Q: A methionine sits among acidic residues on one helix of the target, nucleoid-associated protein A1C_06705 from Rickettsia akari, with a run of glycines nearby. How does an 87-residue minibinder meet that surface?

The target sequence is: MVNFNQFLKQAQSMQKKMQEAQEQMANARYTGKAGGGLVEIIITGKGEVAKISIDESLLKSEEKEMLEDLIKVAFNDAKQKCDEDSQNSLSGALNGMSLPPGFKMPF

The starting binder is: MTVEEAIALLEDVLKNRAGELTPHNLRFFKDLRRFLKSLGQNPIIDDGRVFIKYGLKHKKTLLPENAEVMQKAVDVLEEKVAEKEAQ

The predicted pose of the binder on its target:
Amino acid sequence: MVNFNQFLKQAQSMQKKMQEAQEQMANARYTGKAGGGLVEIIITGKGEVAKISIDESLLKSEEKEMLEDLIKVAFNDAKQKCDEDSQNSLSGALNGMSLPPGFKMPF
Amino acid sequence: MTVEEAIALLEDVLKNRAGELTPHNLRFFKDLRRFLKSLGQNPIIDDGRVFIKYGLKHKKTLLPENAEVMQKAVDVLEEKVAEKEAQ
């Protein structure tokens, strides 16, 4: 069947593009901020925390609850940026490709 | 009230009435001013909710004049959060 060779080439091209997008994402860093910069958290494309920066004004016992709230905001900001970038990279890698019959997207 | 007007009110308290603030209040007024100045650059809606929550808590320990300034700043934040949620 002539279409089998086209199917194989299409699948190989999609696999290569997916791998390249995953490698690019793994090397990326995403900065989340809270409180206008009072808390900053950097995560990697693998979801690991690379850095936490906390303004000294929050390092008092009476600031504990506000610090905790701002840490959550900063992390979720970094995570949202990471999630958005990974979706855009995947979409760009798959752009213009036809999916072969029966093919399932890797997760 | 505009964000710039709220900043000006906070700056007036910090410049002319800082002695009426506990150290805890003073740090919050400084942090809130910094946050309001950042709203035109990269505002985060969840930050607004944090500053509203703690602004209302600080209001309870403030002298009436300073509590009024805090309420006006909280009102500006509530408007900004509501605008962002509608988009």

A: That methionine is the target's Met66, and the binder's Phe28, Val50, Phe51 and Tyr54 gather around it. Binder helix 2 also reaches the target's glycine loop, Gly35 to Gly37, while basic side chains on binder helices 2 and 3 pair with target carboxylates. All structures here are computed, and every effect on binding is estimated from those modelled interfaces, not measured.

Q: What does H24S+D47A do to the starting binder?

A: Predicted affinity increases slightly, and this variant becomes the incumbent, the design that further substitutions build on. On helix 2, Ser24 keeps the histidine's hydrogen bond to target Glu63 but no longer rests against Glu62. On helix 3, Asp47 touches target Ala34 and hydrogen-bonds to the Gly35 backbone, whereas Ala47 only grazes Gly35 and Val73. Removing a carboxylate near an acidic target may help, but neither substitution is tested alone.

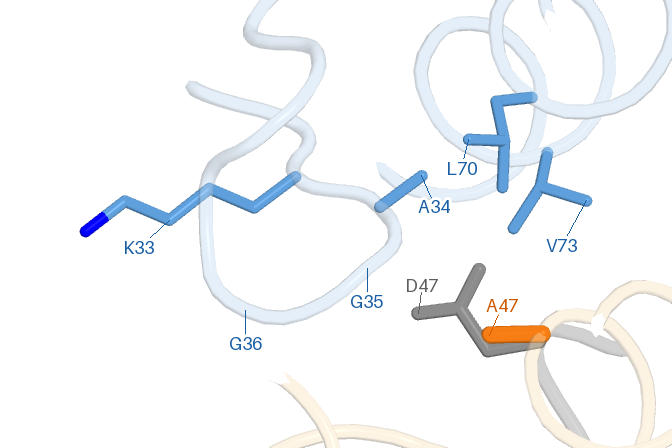
D47A beside target Ala34, Gly35 and Val73, with the old side chain gray, the new one orange and target residues blue. The close-ups each come from a single predicted structure, whose polar contacts are dashed; the discussion ignores those that don't recur across predictions.

Q: How does S24F+F35Y compare with that incumbent?

A: It is far less likely to bind, by the model. In the incumbent, Ser24 hydrogen-bonds to target Glu63 and Phe35 lies against target Gly35. The variant cannot be placed reliably, so its contacts are unknown. Phenylalanine lacks serine's hydroxyl, and tyrosine brings one to the glycine loop, so either helix 2 change could be responsible.

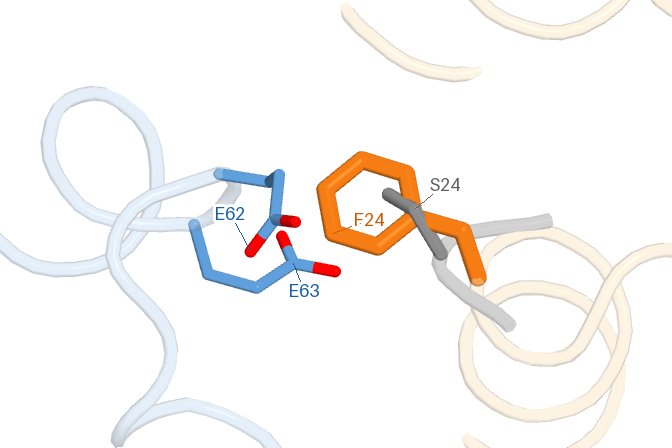
S24F with target Glu62 and Glu63.

Q: What about R34A, on helix 2?

A: This substitution is predicted to impair binding severely. The binder's Arg34 forms a salt bridge with target Asp55, leans on Leu38 and hydrogen-bonds to the backbone of Gly36 and Gly37. Alanine holds none of these contacts. Glycines leave their backbone accessible, and arginine's long, branched tip seems well suited to engaging both that backbone and a neighbouring carboxylate.

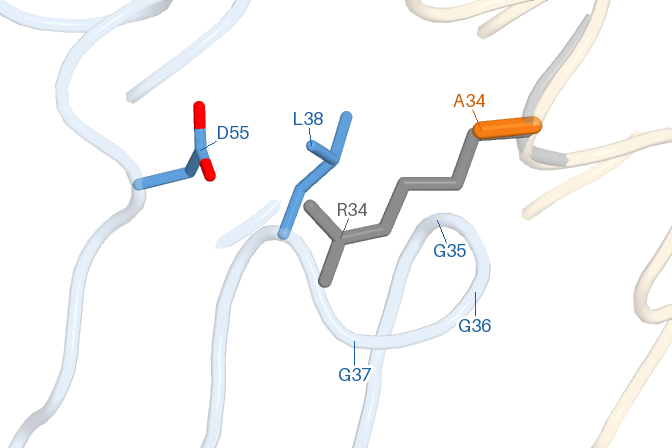
R34A with target Gly36, Gly37, Leu38 and Asp55.

Q: And a leucine there, as part of R34L+Y54H?

A: Predicted affinity decreases. Leu34 makes no lasting contact in place of the arginine's network. On helix 3, Tyr54 lies against target Glu65, Met66 and Asp69, hydrogen-bonding to Asp69 and to the backbone of the others. His54 keeps the Asp69 bond and the packing against Glu65 and Met66. The binder's Ser24 also gains contact with target Glu62, and its Lys53 with target Glu65, evidently without making up the loss.

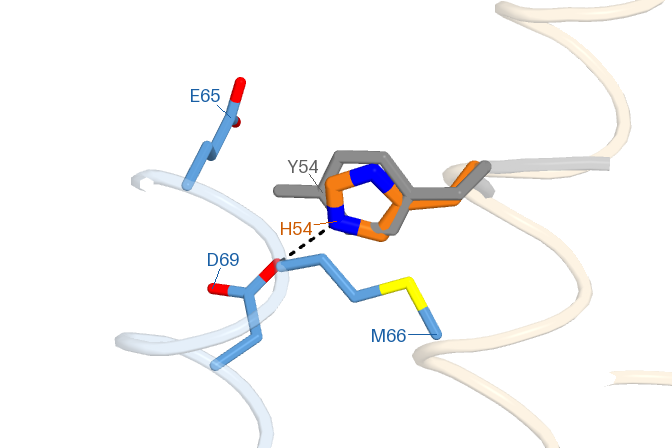
Y54H, from R34L+Y54H, with target Glu65, Met66 and Asp69.

Q: What does Y54H do by itself?

A: Predicted affinity is essentially unchanged, and the incumbent keeps Tyr54. Histidine again gives up the backbone hydrogen bonds while touching target Glu65 and Met66 and bonding to Asp69. The binder's Lys53 adds a salt bridge to target Glu65, which may compensate. This suggests that replacing Arg34 accounts for the previous round's decrease.

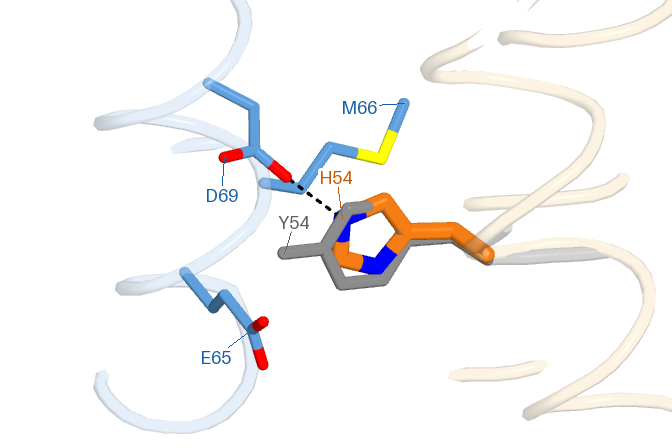
Y54H alone, with target Glu65, Met66 and Asp69.

Q: How does F35N+D46T fare?

A: The pair is predicted to diminish binding greatly. The incumbent's Phe35 covers target Gly35, and its Asp46, on helix 3, touches target Val73. No dependable arrangement emerges for the variant. A small polar asparagine would plausibly cover a glycine less well than a flat ring, but the threonine's share is unknown.

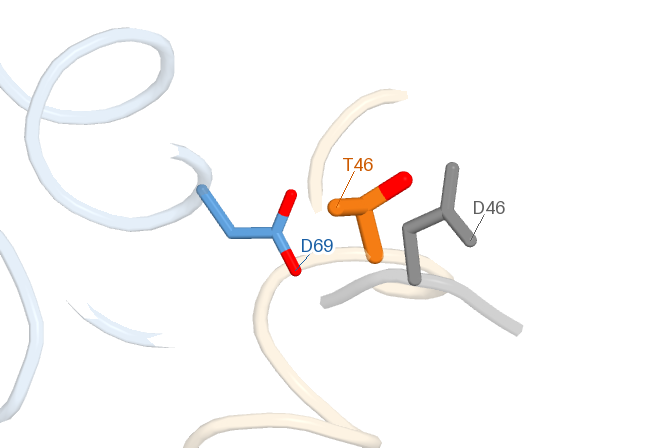
D46T near target Asp69, with the old binder laid onto the new pose.

Q: What happens with V50R+Y54H, both on helix 3?

A: Predicted affinity decreases sharply. The binder's Val50 normally nestles against target Asp69 and Leu70, a turn away from its own Tyr54, but this complex is too uncertain to read. Since Y54H alone is tolerated, suspicion falls on the long, charged arginine in a spot that holds a compact nonpolar group.

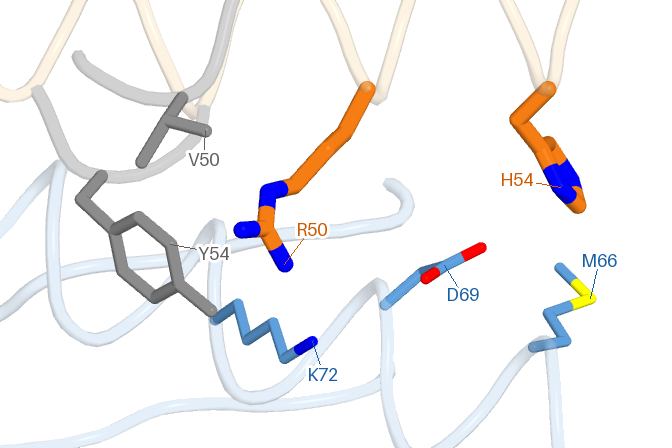
V50R+Y54H near target Met66, Asp69 and Lys72, with the old binder laid onto the new pose.

Q: And F35H+V50Y?

A: By the model, this variant is much less likely to bind. It alters both the ring over target Gly35 and the valine against target Asp69 and Leu70, and no trustworthy contacts can be assigned afterwards. Histidine is more polar than phenylalanine and tyrosine much larger than valine, and this round cannot separate those effects.

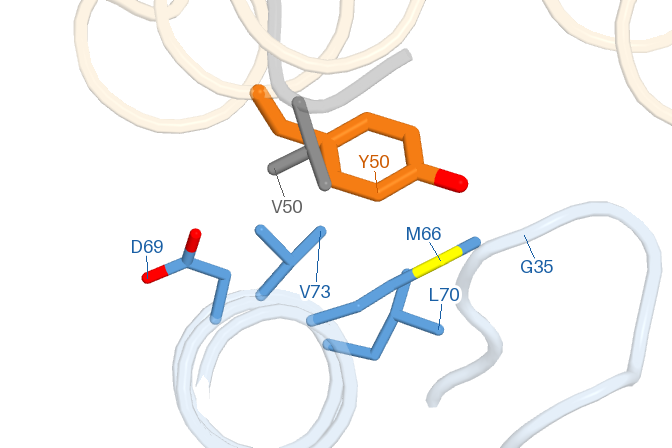
V50Y with target Met66, Asp69, Leu70 and Val73.

Q: What comes of K53R+Y54H?

A: It is predicted to impair binding heavily. Locally little changes: Arg53 keeps the lysine's salt bridge to target Asp69, and His54 still meets target Glu65, Met66 and Asp69. Over on helix 2, however, Arg27 loses its salt bridge to target Glu63 and comes near the like-charged target Lys60, while Arg34 loses its hydrogen bonds to the glycine loop. The bulkier Arg53, alone or together with histidine, may shift how the binder sits.

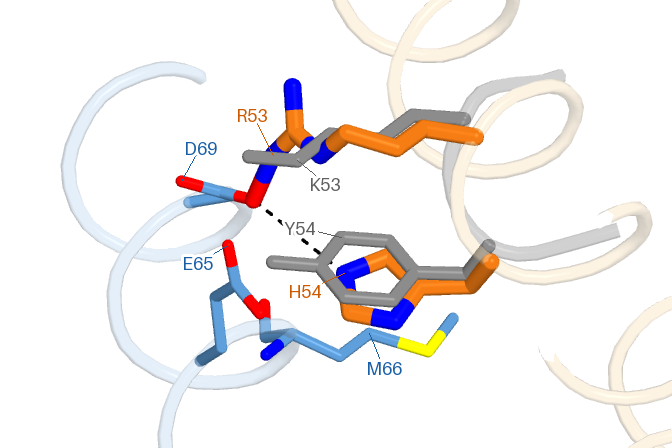
K53R+Y54H with target Glu65, Met66 and Asp69.

Q: Further along helix 3, what does K57H do?

A: Predicted binding stays about level, so the incumbent stands. Lys57 forms a salt bridge with target Glu65, whereas His57 has no persistent partner, and the binder's Tyr54 also stops packing against target Asp69. This salt bridge appears dispensable, as ion pairs exposed to water often are.

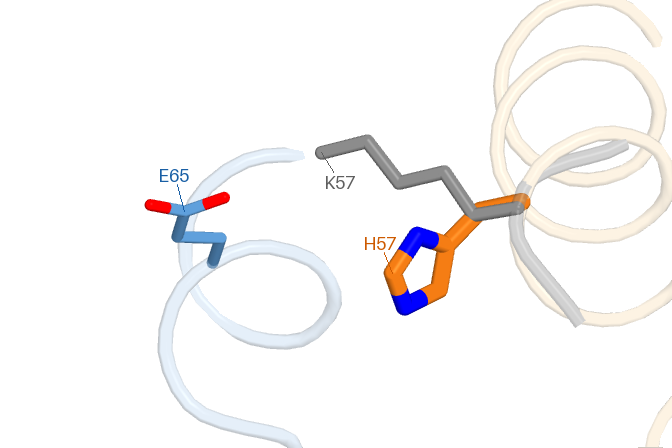
K57H with target Glu65.

Q: How about D46M+Y54R?

A: A large decrease in predicted affinity follows. The incumbent's Asp46 meets target Val73, and its Tyr54 spans target Glu65, Met66 and Asp69. With both replaced, the model finds no convincing placement. Losing the ring at position 54 is a plausible cause, though the methionine may contribute.

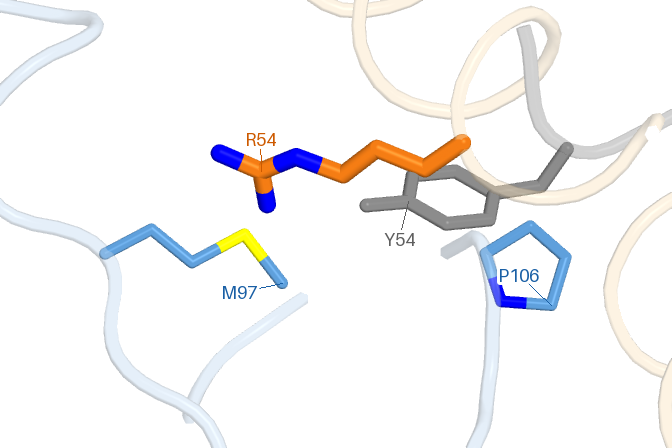
Y54R near target Met97 and Pro106, with the old binder laid onto the new pose.

Q: And the same arginine in F35Y+Y54R?

A: This too is predicted to diminish binding greatly. Tyr35 lies on target Gly35 as the phenylalanine does. Arg54 touches target Met66 and pairs with Glu63, abandoning the tyrosine's contacts with Glu65 and Asp69. The binder's Ser24, Arg27 and Arg34 lose contacts with target Glu63, Ser57 and Gly36 respectively, although its Ile44 and Lys53 gain others. Arg54 may draw the target's Glu63 away from helix 2, but neither substitution is isolated.

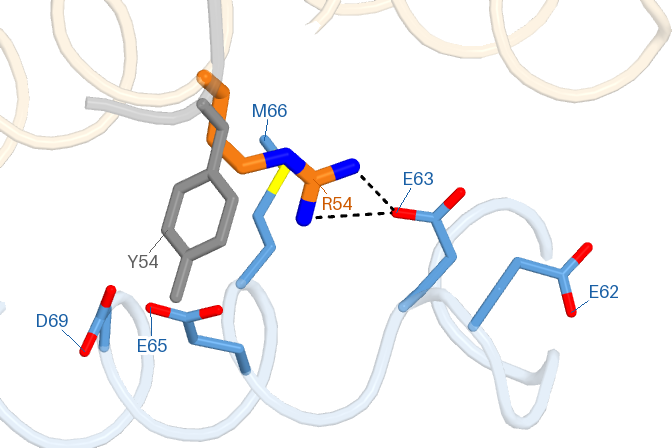
Y54R with target Glu63, Glu65, Met66 and Asp69.

Q: What is the effect of F51M, on helix 3?

A: The variant is less likely to bind, by the model. Phe51 spans target Gly35 and Met66, while Met51 reaches only Met66. The binder's Arg34 also comes off target Leu38, although its Asn42 and Pro43 pick up target Gly36 and Lys33. A broad, rigid ring probably links the target's loop and helix better than a flexible chain does.

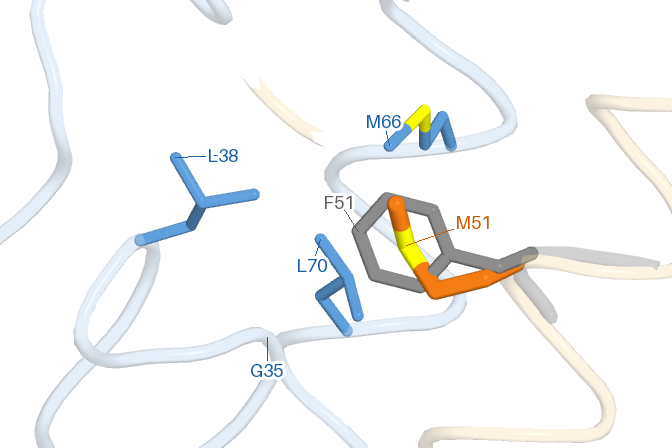
F51M with target Gly35, Leu38, Met66 and Leu70.

Q: What about E78K+A82K, on helix 4?

A: Predicted affinity hardly moves, and the pair is not carried forward. Neither position has a stable contact with the target before or after. Extra positive charge away from the interface seems to offer little, even against an acidic site.

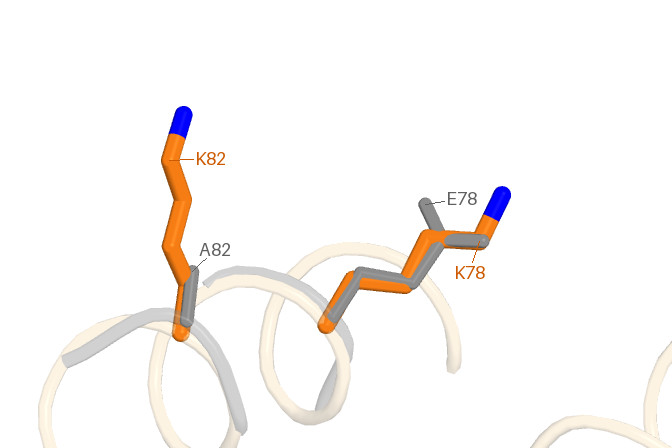
E78K+A82K, with no target residue close enough to draw.

Q: Back on helix 2, how does S38V fare?

A: It is predicted to boost binding slightly and joins the incumbent. Ser38 only brushes target Gly36, whereas Val38 packs against it, and the binder's Asn42 gains hydrogen bonds to the backbone of target Gly35 and Gly36. A snugger fit against the glycine loop may explain the small gain in this setting.

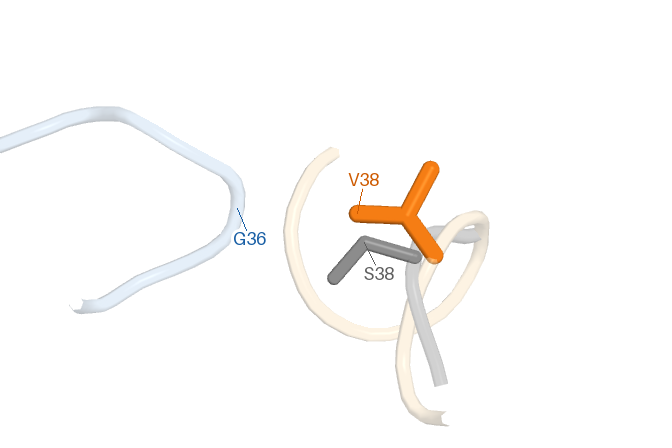
S38V with target Gly36.

Q: What does V50Y do on its own?

A: Predicted affinity decreases steeply. The valine's fit against target Asp69 and Leu70 gives way to a complex that cannot be modelled with confidence. Here the substitution is isolated, and together with the earlier arginine variant it suggests that binder position 50 has little room for a large side chain.

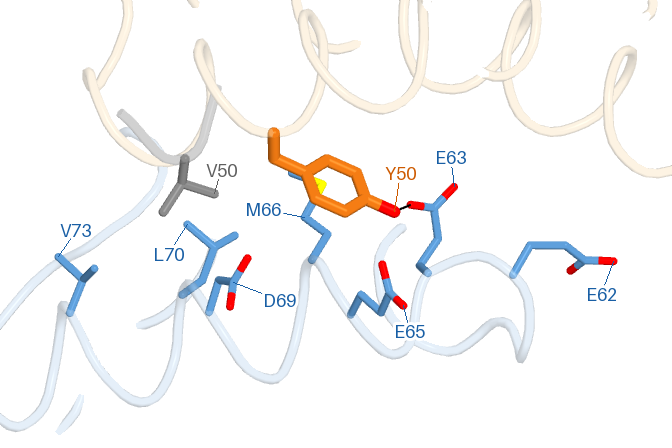
V50Y with target Glu65, Met66, Asp69 and Leu70.

Q: And D31F+I44P?

A: The pair is predicted to improve binding slightly, giving a new incumbent. On helix 2, Asp31 touches target Leu38 and hydrogen-bonds to Ser57, but sits close to the negative Asp55. Phe31 removes that repulsion and packs against target Leu38, Ser57, Leu58 and Met66. Binder loop position 44 has no consistent contact on either side of this change. Meanwhile, the binder's Val38 and Asn42 lose their hold on the glycine loop, which may limit the gain. The contacts point to Phe31, though proline could act by stiffening the binder's loop.

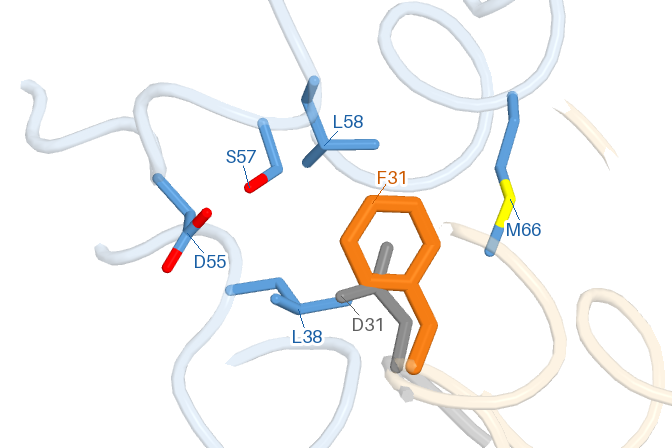
D31F with target Leu38, Asp55, Ser57, Leu58 and Met66.

Q: How does R27K+F51M compare?

A: It is far less likely to bind, by the model. On helix 2, Arg27 pairs with target Glu62 and Glu63 and lies along Ser57 and Lys60, while the binder's Phe51 spans target Gly35 and Met66. The variant's placement is unresolved. F51M alone costs less in an earlier incumbent, so lysine may add to the loss by bridging carboxylates less well than arginine.

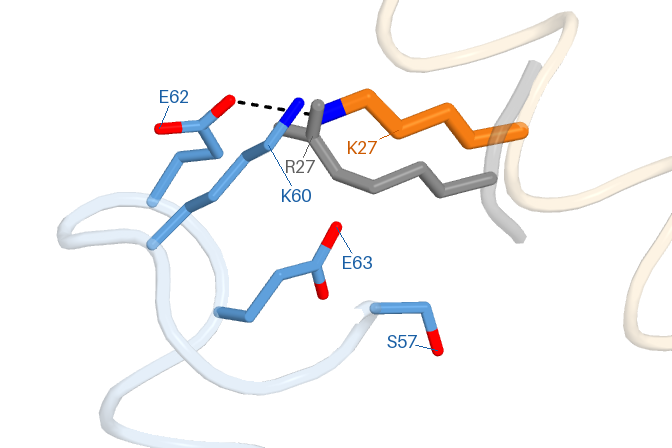
R27K with target Ser57, Lys60, Glu62 and Glu63.

Q: What happens with V38S, which restores the serine?

A: Predicted affinity increases, and this variant becomes the incumbent. With Phe31 and Pro44 present, Val38 has no regular target contact, and Ser38 just skims target Gly36. The binder's Arg34 now packs against that glycine, and its Pro44 settles on target Val73 and Asp77. The smaller residue may let these neighbours sit closer, so the preference at position 38 appears to depend on its surroundings.

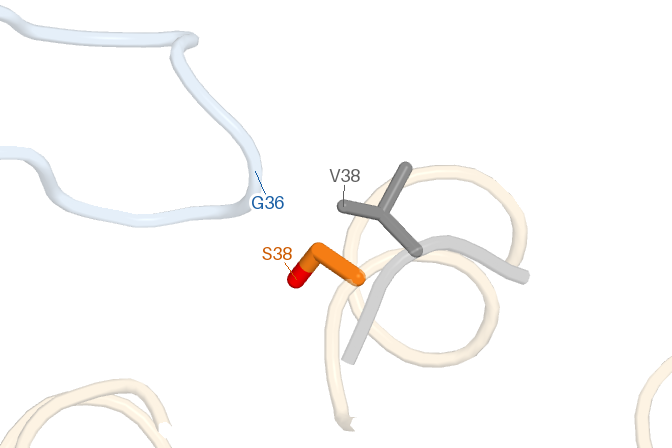
V38S with target Gly36.

Q: Which design is best overall?

A: The present incumbent, which carries H24S+D31F+I44P+D47A relative to the start. Its predicted affinity is far higher than the starting binder's, and its interface is modelled with confidence.

Its sequence is: MTVEEAIALLEDVLKNRAGELTPSNLRFFKFLRRFLKSLGQNPPIDAGRVFIKYGLKHKKTLLPENAEVMQKAVDVLEEKVAEKEAQ

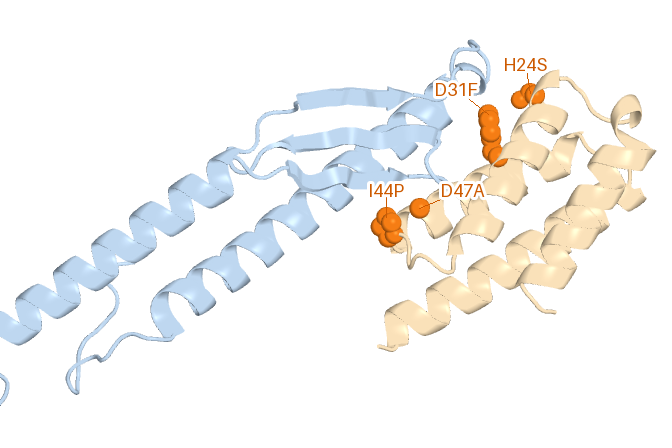
The whole final complex, with the target pale blue, the binder pale orange and side chains that differ from the start as orange spheres.

Q: So what does this target want from a binder?

A: The predictions favor a nonpolar centre flanked by well-placed basic residues. In the centre, the binder's Phe28, Phe31 and Phe51 surround target Met66, and its Phe35 and Phe51 cover target Gly35. A compact valine at binder position 50 fits against target Asp69 and Leu70. Position 54 suits a ring that can hydrogen-bond, either tyrosine or, as a lone change, histidine.

On the flanks, the clearest preference is for binder Arg34, which ties the target's glycine loop to its Asp55. The models also favor keeping Arg27 opposite target Glu62 and Glu63, and Lys53 opposite target Asp69, though that evidence comes from paired substitutions. Small residues at binder positions 24 and 47 and proline at 44 likewise arrive in pairs, and serine is preferred at 38 once Phe31 and Pro44 are present.

The predictions argue against bulk at position 50, losing Arg34 and trading Phe51 for methionine. Less certainly, they disfavor more polar residues at 35, arginine at 53 or 54, and aspartate at 31 or 47. Neither the Lys57 salt bridge nor added charge on helix 4 makes much difference to predicted binding.